Designing a Minibinder for an HPt Domain

A patch that mixes exposed aromatic rings with charged and polar groups poses a chemical problem: a binder must cover the greasy parts without leaving the polar ones stripped of water and unpaired. The patch studied here belonged to an HPt domain-containing protein from Eggerthia catenaformis, and the binder was a helical miniprotein of 63 residues.

Target sequence: MNKYEQHGINYQEAMNRFFQDEDLYVSFLKKFPNDPSYNELIHALNKHDFVHAFEAAHKLKGVTGNLSLKTLYSNVCILVEELRCQNNTDYDRLMKPITSSYLKIIDFIHTL

Starting binder: SSPEQRAFIRELLTRLRAAKPGSPERIRLVKRLEDLYFVFLGVPEDSPEGQEFMREIDEALAQ

Structure prediction before any mutation:
């Protein structure tokens, strides 16, 4: 298993999307830590502002999908659907795997 | 953004122009282009560059 797959990236999907150019993919991947969506999501949930939480989660879903961050993407999709449906659920519990996956990807990107 | 990133965006625009009107591929390409350009690369939509990019997408969709 290559280093990307070990960090929750669908490597074949990433290469398909970025024309088999790993350096190009990495150049976009290195922009991910600058995306504000995760911090906006955390801030909105702490304030119980579920309208802005949905907006931030939806943006994070888009960015993680474009970069084939499969583990983080999958966890964010679950949260987006709960927020879209306005379900009475334990959002702190849903955020645990999101935060774990997010920090793991950030650390990985910094090694590149 | 780097010249390589911009060249990639230009290639995606070329693929958008080649995609069948109304196809799911065309719809996905529009969303991907907007996400990469405005959100990921952070180009302001109301800037001259952002406005020109939107015109390119609109022209591709009109065909």
């Amino acid at each position: 298993m290559n280093k990307y797959e070990q960090h929750g990236i669908n490597y074949q999907e990433a290469m398909n999307r970025f024309f088999q150019d790993e350096d190009l993919y990495v150049s976009f991947l290195k922009k991910f830590p600058n995306d504000p969506s995760y911090n906006e999501l955390i801030h909105a949930l702490n304030k119980h502002d579920f309208v802005h939480a949905f907006e931030a989660a939806h943006k994070l879903k888009g960015v993680t999908g474009n970069l084939s961050l499969k583990t983080l993407y999958s966890n964010v999709c679950i949260l987006v659907e709960e927020l879209r449906c306005q379900n009475n659920t334990d959002y702190d519990r849903l955020m645990k795997p999101i935060t774990s996956s997010y920090l793991k990807i950030i650390d990985f990107i910094h090694t590149l | 953004s780097s010249p390589e990133q911009r060249a990639f965006i230009r290639e995606l625009l070329t693929r958008l122009r080649a995609a069948k009107p109304g196809s799911p591929e065309r719809i996905r390409l529009v969303k991907r282009l907007e996400d990469l350009y405005f959100v990921f690369l952070g180009v302001p939509e109301d800037s001259p560059e952002g406005q020109e990019f939107m015109r390119e997408i609109d022209e591709a969709l009109a065909q």

All structures and binding effects described here were predicted by computer, not measured in a laboratory. Each mutant was built from the reference, meaning the best design so far, and compared with it. Mutated positions always belong to the binder.

1. With glutamate in place of Leu12, serine in place of Asp35 and asparagine in place of Leu36, the binder was predicted to bind much less tightly. The two leucines had covered the target's Phe19 and Phe28, while Asp35 had hydrogen-bonded to its Asn66. No reliable complex emerged, plausibly because polar groups now faced those rings.

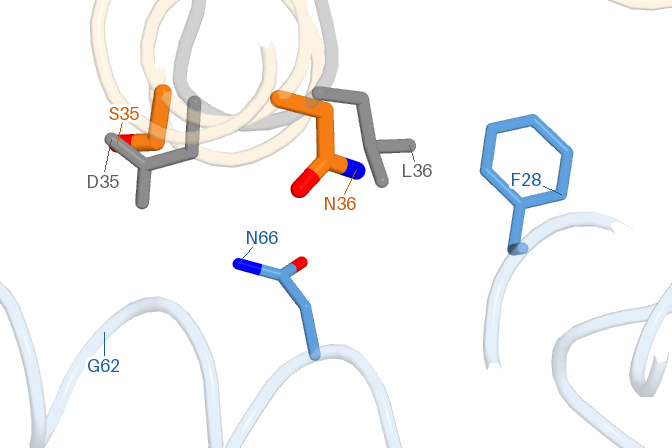
Asparagine at 36 and serine at 35, overlaid on the earlier pose near target Phe28, Gly62 and Asn66, with old side chains gray, new ones orange and target residues blue. These views use one predicted model apiece and draw its polar contacts as dashes; the description keeps to bonds found in a majority of the models.

2. Aspartate in place of Phe40 yielded a far looser predicted binder, with no dependable placement. This helix 2 ring had rested against the target's Phe28, Lys31, Val63 and Leu67. A carboxylate would probably shed water at great cost in such greasy surroundings.

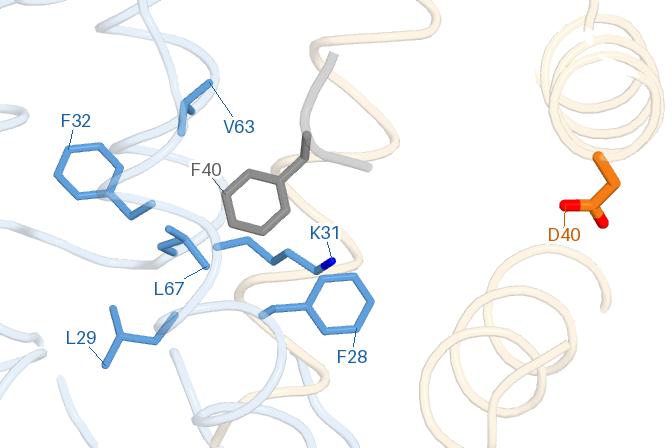
Aspartate in place of Phe40, overlaid on the earlier pose near target Phe28, Lys31, Val63 and Leu67.

3. With serine in place of Glu11, glutamine in place of Arg32 and isoleucine in place of Leu41, modelled binding was weaker. Glu11 had touched the target's Phe19, Leu41 its Phe28, and Arg32 had hydrogen-bonded to its Arg17 backbone. The mutant's position was too uncertain to show which change mattered.

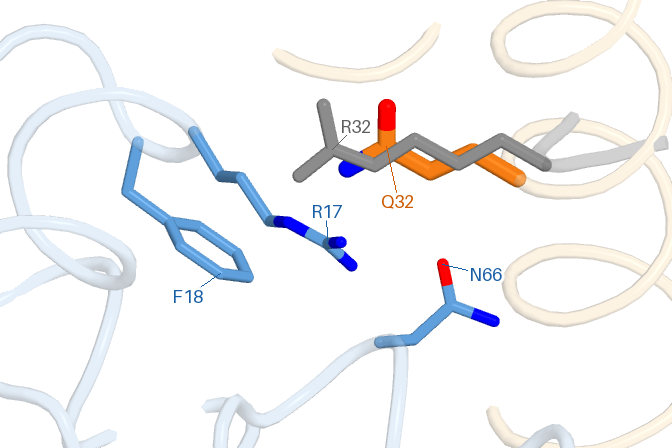
Glutamine in place of Arg32, near target Arg17, Phe18 and Asn66.

4. With serine in place of Phe8 and leucine in place of Arg15, both in helix 1, the binder was predicted to bind far less tightly and found no convincing fit. Phe8 had nestled among the target's Phe18, Phe19, Leu24 and Phe28, and Arg15 had flanked Phe19. Serine presumably left that cluster uncovered, though it was not tested alone.

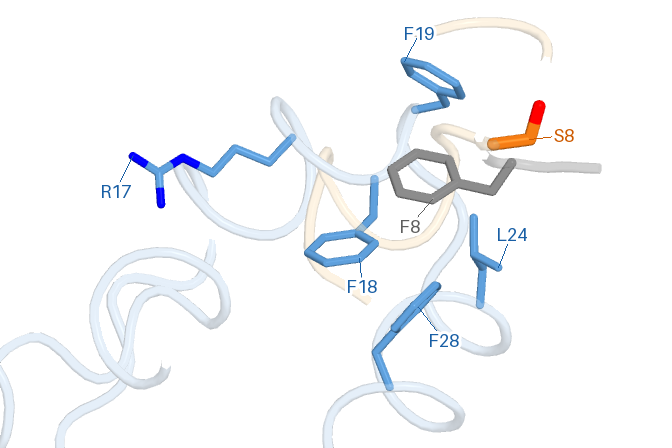
Serine in place of Phe8, overlaid on the earlier pose near target Phe18, Phe19, Leu24 and Phe28.

5. Glutamate in place of Gln5, arginine in place of Glu11 and leucine in place of Phe40 yielded a much tighter predicted binder, which became the reference. Glu5 hydrogen-bonded to the target's Ser27, as glutamine had, and added a salt bridge to its Lys31. Arg11 stayed against target Phe19, while Leu40 kept the old ring's partners except Val63, now met by binder Val39. Charge pairing and a better hydrophobic fit may both have contributed.

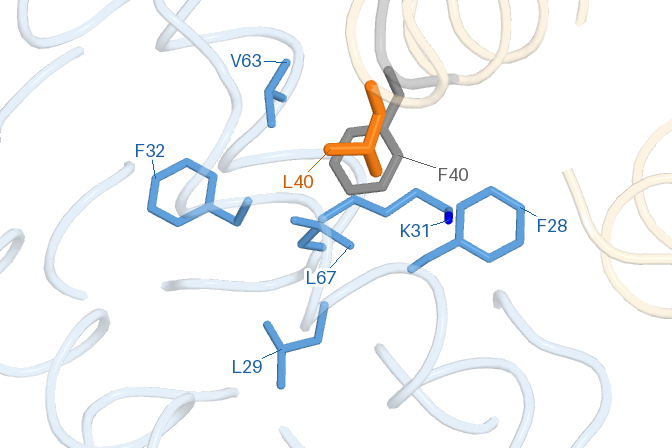
Leucine in place of Phe40, near target Phe28, Lys31, Val63 and Leu67.

6. With proline in place of both Glu5 and Arg11, computed binding was much weaker, and no trustworthy complex formed. Proline could not reproduce Glu5's bonds to the target's Ser27 and Lys31. Lacking a backbone NH, it probably also disrupted helix 1.

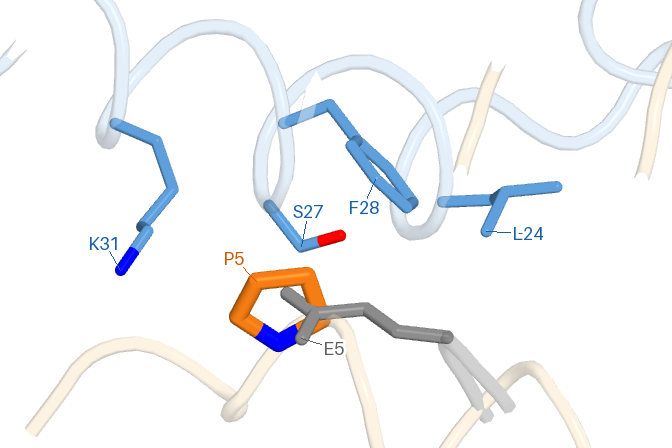
Proline in place of Glu5, near target Ser27, Phe28 and Lys31.

7. With histidine in place of Phe8, the binder was predicted to bind less tightly. The new ring touched the same target residues, but its smaller size and polar nitrogens likely suited them less well. Binder Arg32 also came close to the like charge of target Arg17.

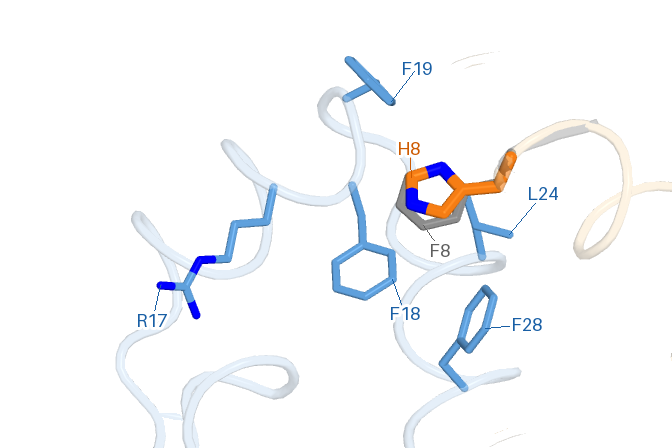
Histidine in place of Phe8, near target Phe18, Phe19, Leu24 and Phe28.

8. Tyrosine in place of Phe8 and glutamate in place of Asp35 yielded a much looser predicted binder. Both kept their predecessors' contacts, and Tyr8 gained a hydrogen bond to the target's Arg17 backbone, while binder Arg32 lost its own bond there. The hydroxyl may have displaced the arginine, but the contacts hardly explained so large a drop.

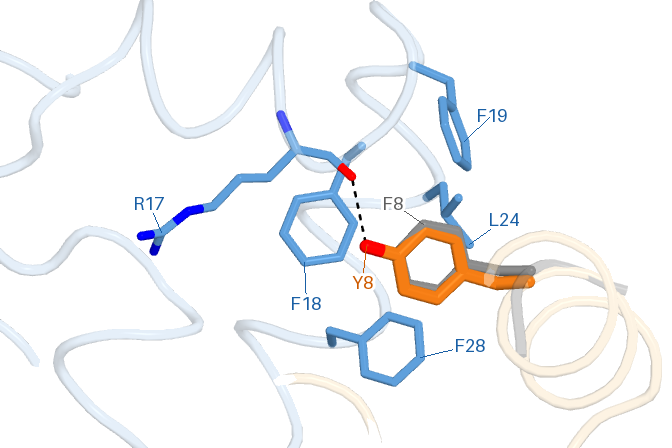
Tyrosine in place of Phe8, near target Arg17, Phe18, Phe19 and Phe28.

9. With aspartate in place of Glu5, valine in place of Phe8 and asparagine in place of Val39, predicted binding was far weaker and the docking unresolved. Shorter side chains may have fallen short of the target's Lys31 and aromatic cluster, while a polar amide replaced a nonpolar contact with its Val63.

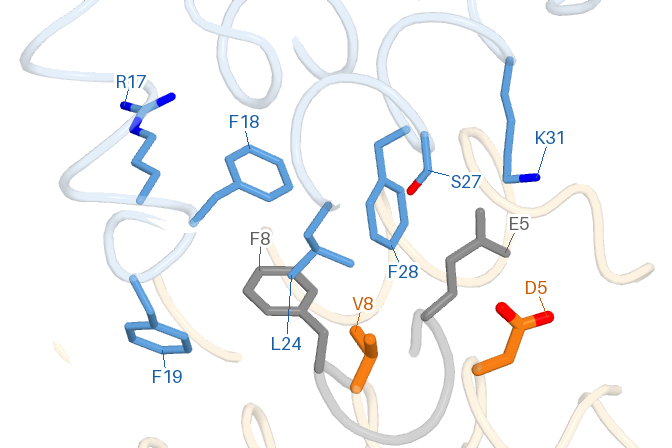
Valine at 8 and aspartate at 5, overlaid on the earlier pose near target Phe18, Phe19, Phe28 and Lys31.

10. With tyrosine in place of Arg11, leucine in place of Arg32 and alanine in place of Val39, the binder was expected to bind less tightly. Leu32 touched the target's Arg17 and Asn66 but could not hydrogen-bond to them as arginine had. Tyr11 still met target Phe19, though binder Leu12 and Arg15 let go of it, and Ala39 only grazed target Val63. Several of these losses could have contributed.

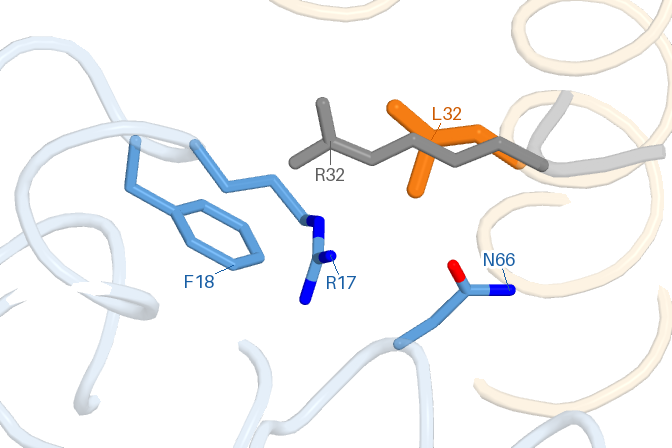
Leucine in place of Arg32, near target Arg17, Phe18 and Asn66.

11. Isoleucine in place of Phe8 and histidine in place of both Arg15 and Asp35 yielded a far looser predicted binder, which shifted on the target. Ile8 reached only the target's Ser27 and Phe28, leaving the rest of the cluster. His35 kept the hydrogen bond to target Asn66, and His15 and Arg11 found target Asp21, but these bonds apparently did not compensate.

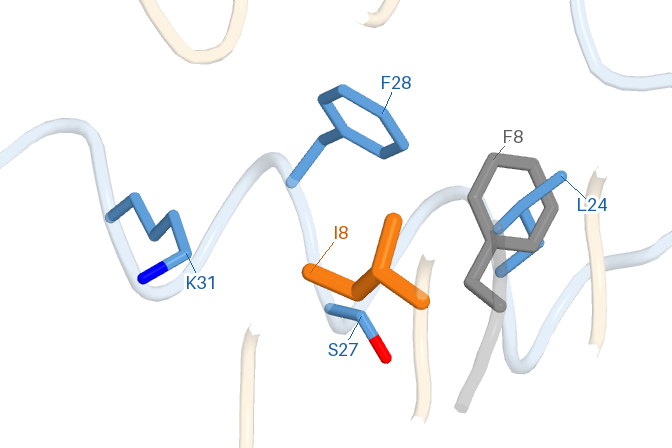
Isoleucine in place of Phe8, with the old binder overlaid on the new pose, near target Leu24, Ser27 and Phe28.

12. With serine in place of Asp35, modelled binding was stronger, and this mutant became the reference. Ser35 retained the hydrogen bond to the target's Asn66 and added one to its Val63 backbone. A small neutral hydroxyl probably fitted against that helix more cheaply than a carboxylate. Serine was therefore unlikely to have caused the first mutant's loss.

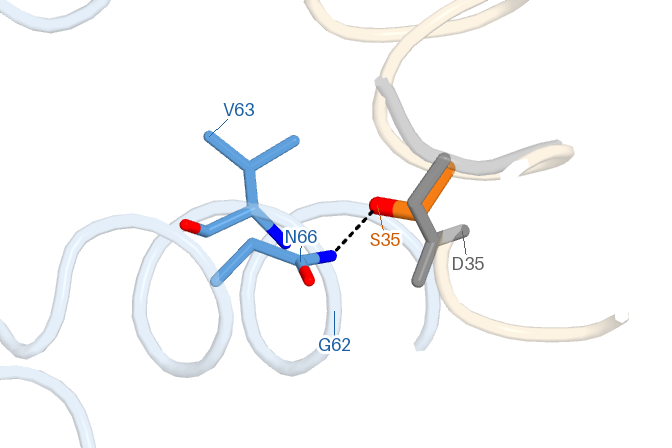
Serine in place of Asp35, near target Gly62, Val63 and Asn66.

13. With methionine in place of Leu12 and serine in place of both Arg32 and Leu40, the binder was predicted to bind much less tightly. Met12 still met the target's Phe19, but Ser32 no longer reached its Arg17, and Ser40 touched only its Phe28. Uncovering target Val63 and Leu67 was a likely cost.

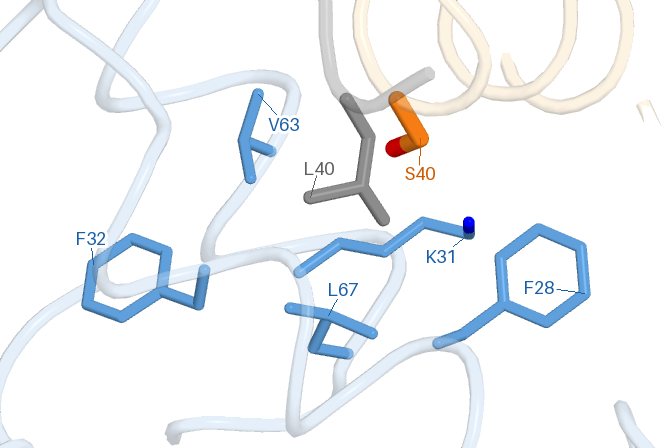
Serine in place of Leu40, near target Phe28, Lys31, Val63 and Leu67.

14. Aspartate in place of Glu5 and asparagine in place of Leu36 yielded a much looser predicted binder that could not be placed with confidence. Aspartate may have been too short for the target's Ser27 and Lys31, and asparagine too polar for its Phe28. Neither was tested alone.

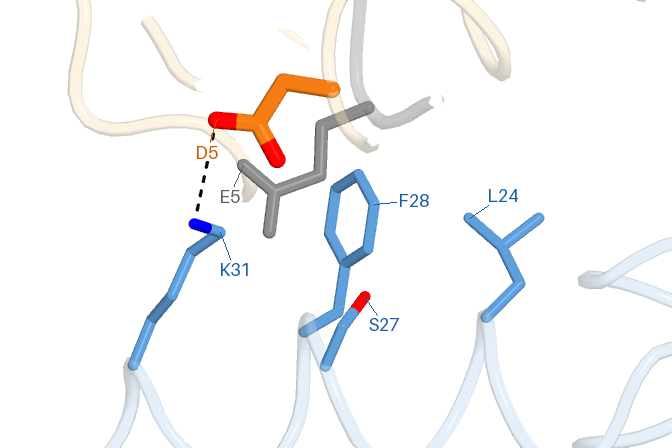
Aspartate in place of Glu5, near target Ser27, Phe28 and Lys31.

15. With arginine in place of Glu4 and glycine in place of Val39, computed binding was stronger, giving a new reference. Glu4 had scarcely brushed the target's Leu24, whereas Arg4 lay against it and formed a salt bridge with its Asp21. Gly39 gave up contacts with target Lys59 and Val63, while binder Leu40 gained target Phe32. Either the charge pair or closer seating of helix 2 could have explained the gain.

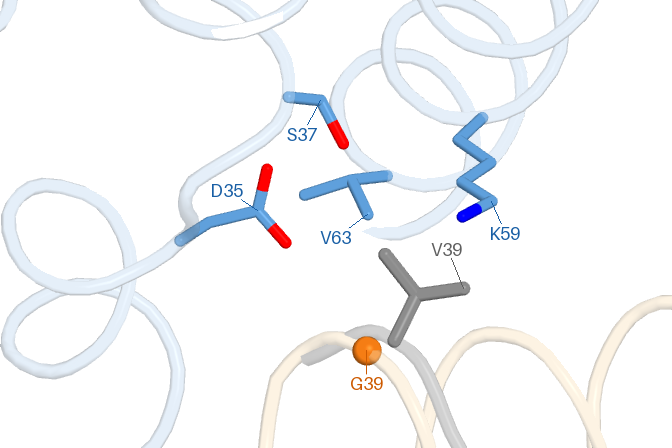
Glycine in place of Val39, near target Asp35, Lys59 and Val63.

16. With glutamine in place of Arg15, proline in place of Glu45 and arginine in place of Gln51, the binder was predicted to bind about as tightly, so the reference stayed. Gln15 leaned on the target's Phe19 as arginine had, suggesting that charge mattered little there. Positions 45, in a loop, and 51, in helix 3, made no lasting target contact before or after.

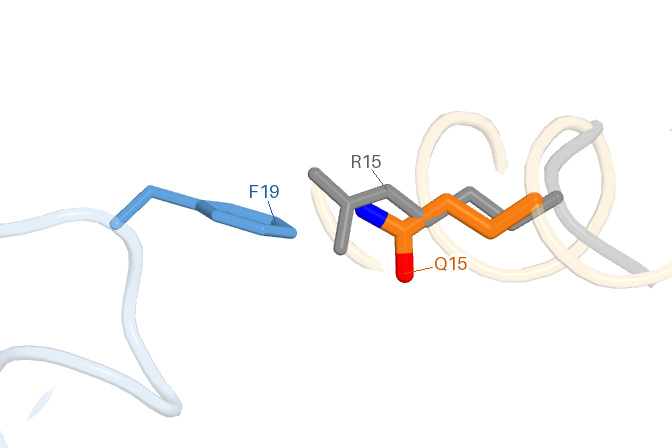
Glutamine in place of Arg15, beside target Phe19.

17. Tyrosine in place of Glu5, glutamate in place of Arg32 and methionine in place of Leu36 yielded a looser predicted binder. Tyr5 and Met36 touched more of the target, and Glu32 traded hydrogen bonds for a salt bridge with its Arg17. However, the bridge to target Lys31 disappeared, and binder Ser35 and Leu40 lost contacts, which may have outweighed the additions.

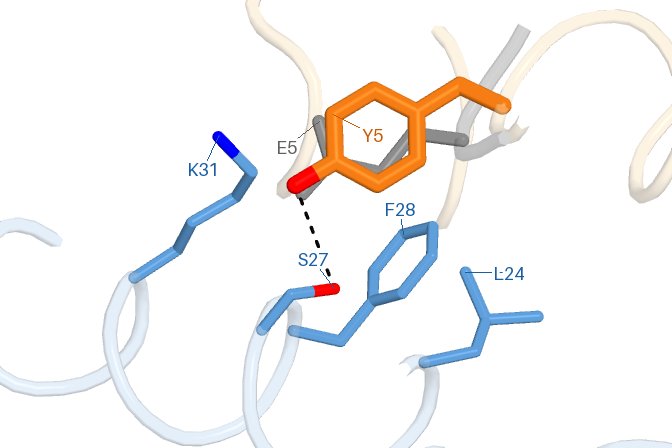
Tyrosine in place of Glu5, near target Leu24, Ser27, Phe28 and Lys31.

18. With threonine in place of Leu40, predicted binding was much weaker. Threonine kept the target's Phe28 and Leu67 but lost its Lys31, Phe32 and Val63. It was probably too short and polar to fill this hollow.

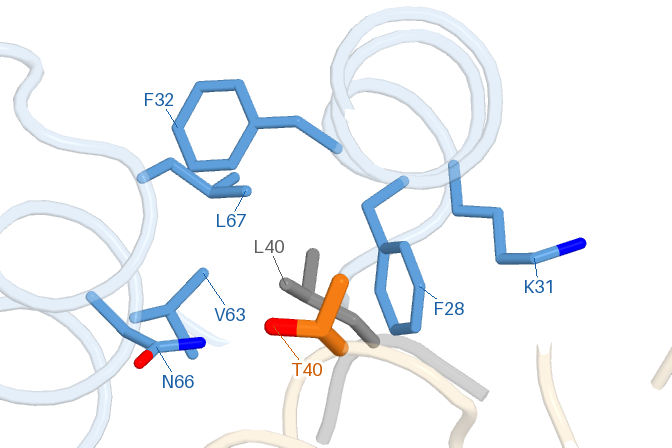
Threonine in place of Leu40, near target Phe28, Lys31, Phe32, Val63 and Leu67.

The best design was mutant 15, carrying Arg4, Glu5, Arg11, Ser35, Gly39 and Leu40. Its interface was modelled with confidence, and its predicted binding was far stronger than that of the starting binder.

Final binder: SSPRERAFIRRLLTRLRAAKPGSPERIRLVKRLESLYFGLLGVPEDSPEGQEFMREIDEALAQ

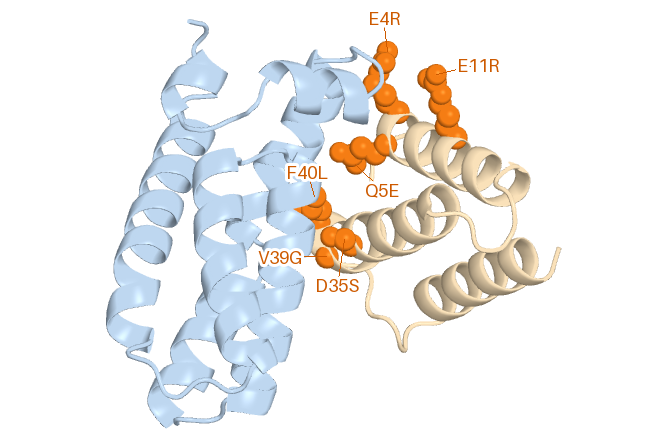
The final complex, with the target pale blue, the binder pale orange and side chains that differ from the start as orange spheres.

The predictions favored two hydrophobic anchors on the binder: phenylalanine at 8, among the target's Phe18, Phe19, Leu24 and Phe28, and leucine at 40, against its Phe28, Phe32, Val63 and Leu67. Leucines at 12, 36 and 41 extended that cover. Around them, the favored design paired Arg4 with target Asp21, Glu5 with target Ser27 and Lys31, Arg32 with the target's Arg17 backbone and Asn66, and a small Ser35 with target Asn66 and nearby backbone. Position 39 needed no side chain, and 15 accepted glutamine.

The predictions argued most clearly against short polar or charged residues at 40 and histidine at 8. On the less direct evidence of combined mutations, they also disfavored other replacements of Phe8, loss of Arg32, aspartate at 5, asparagine at 36 and prolines within helix 1.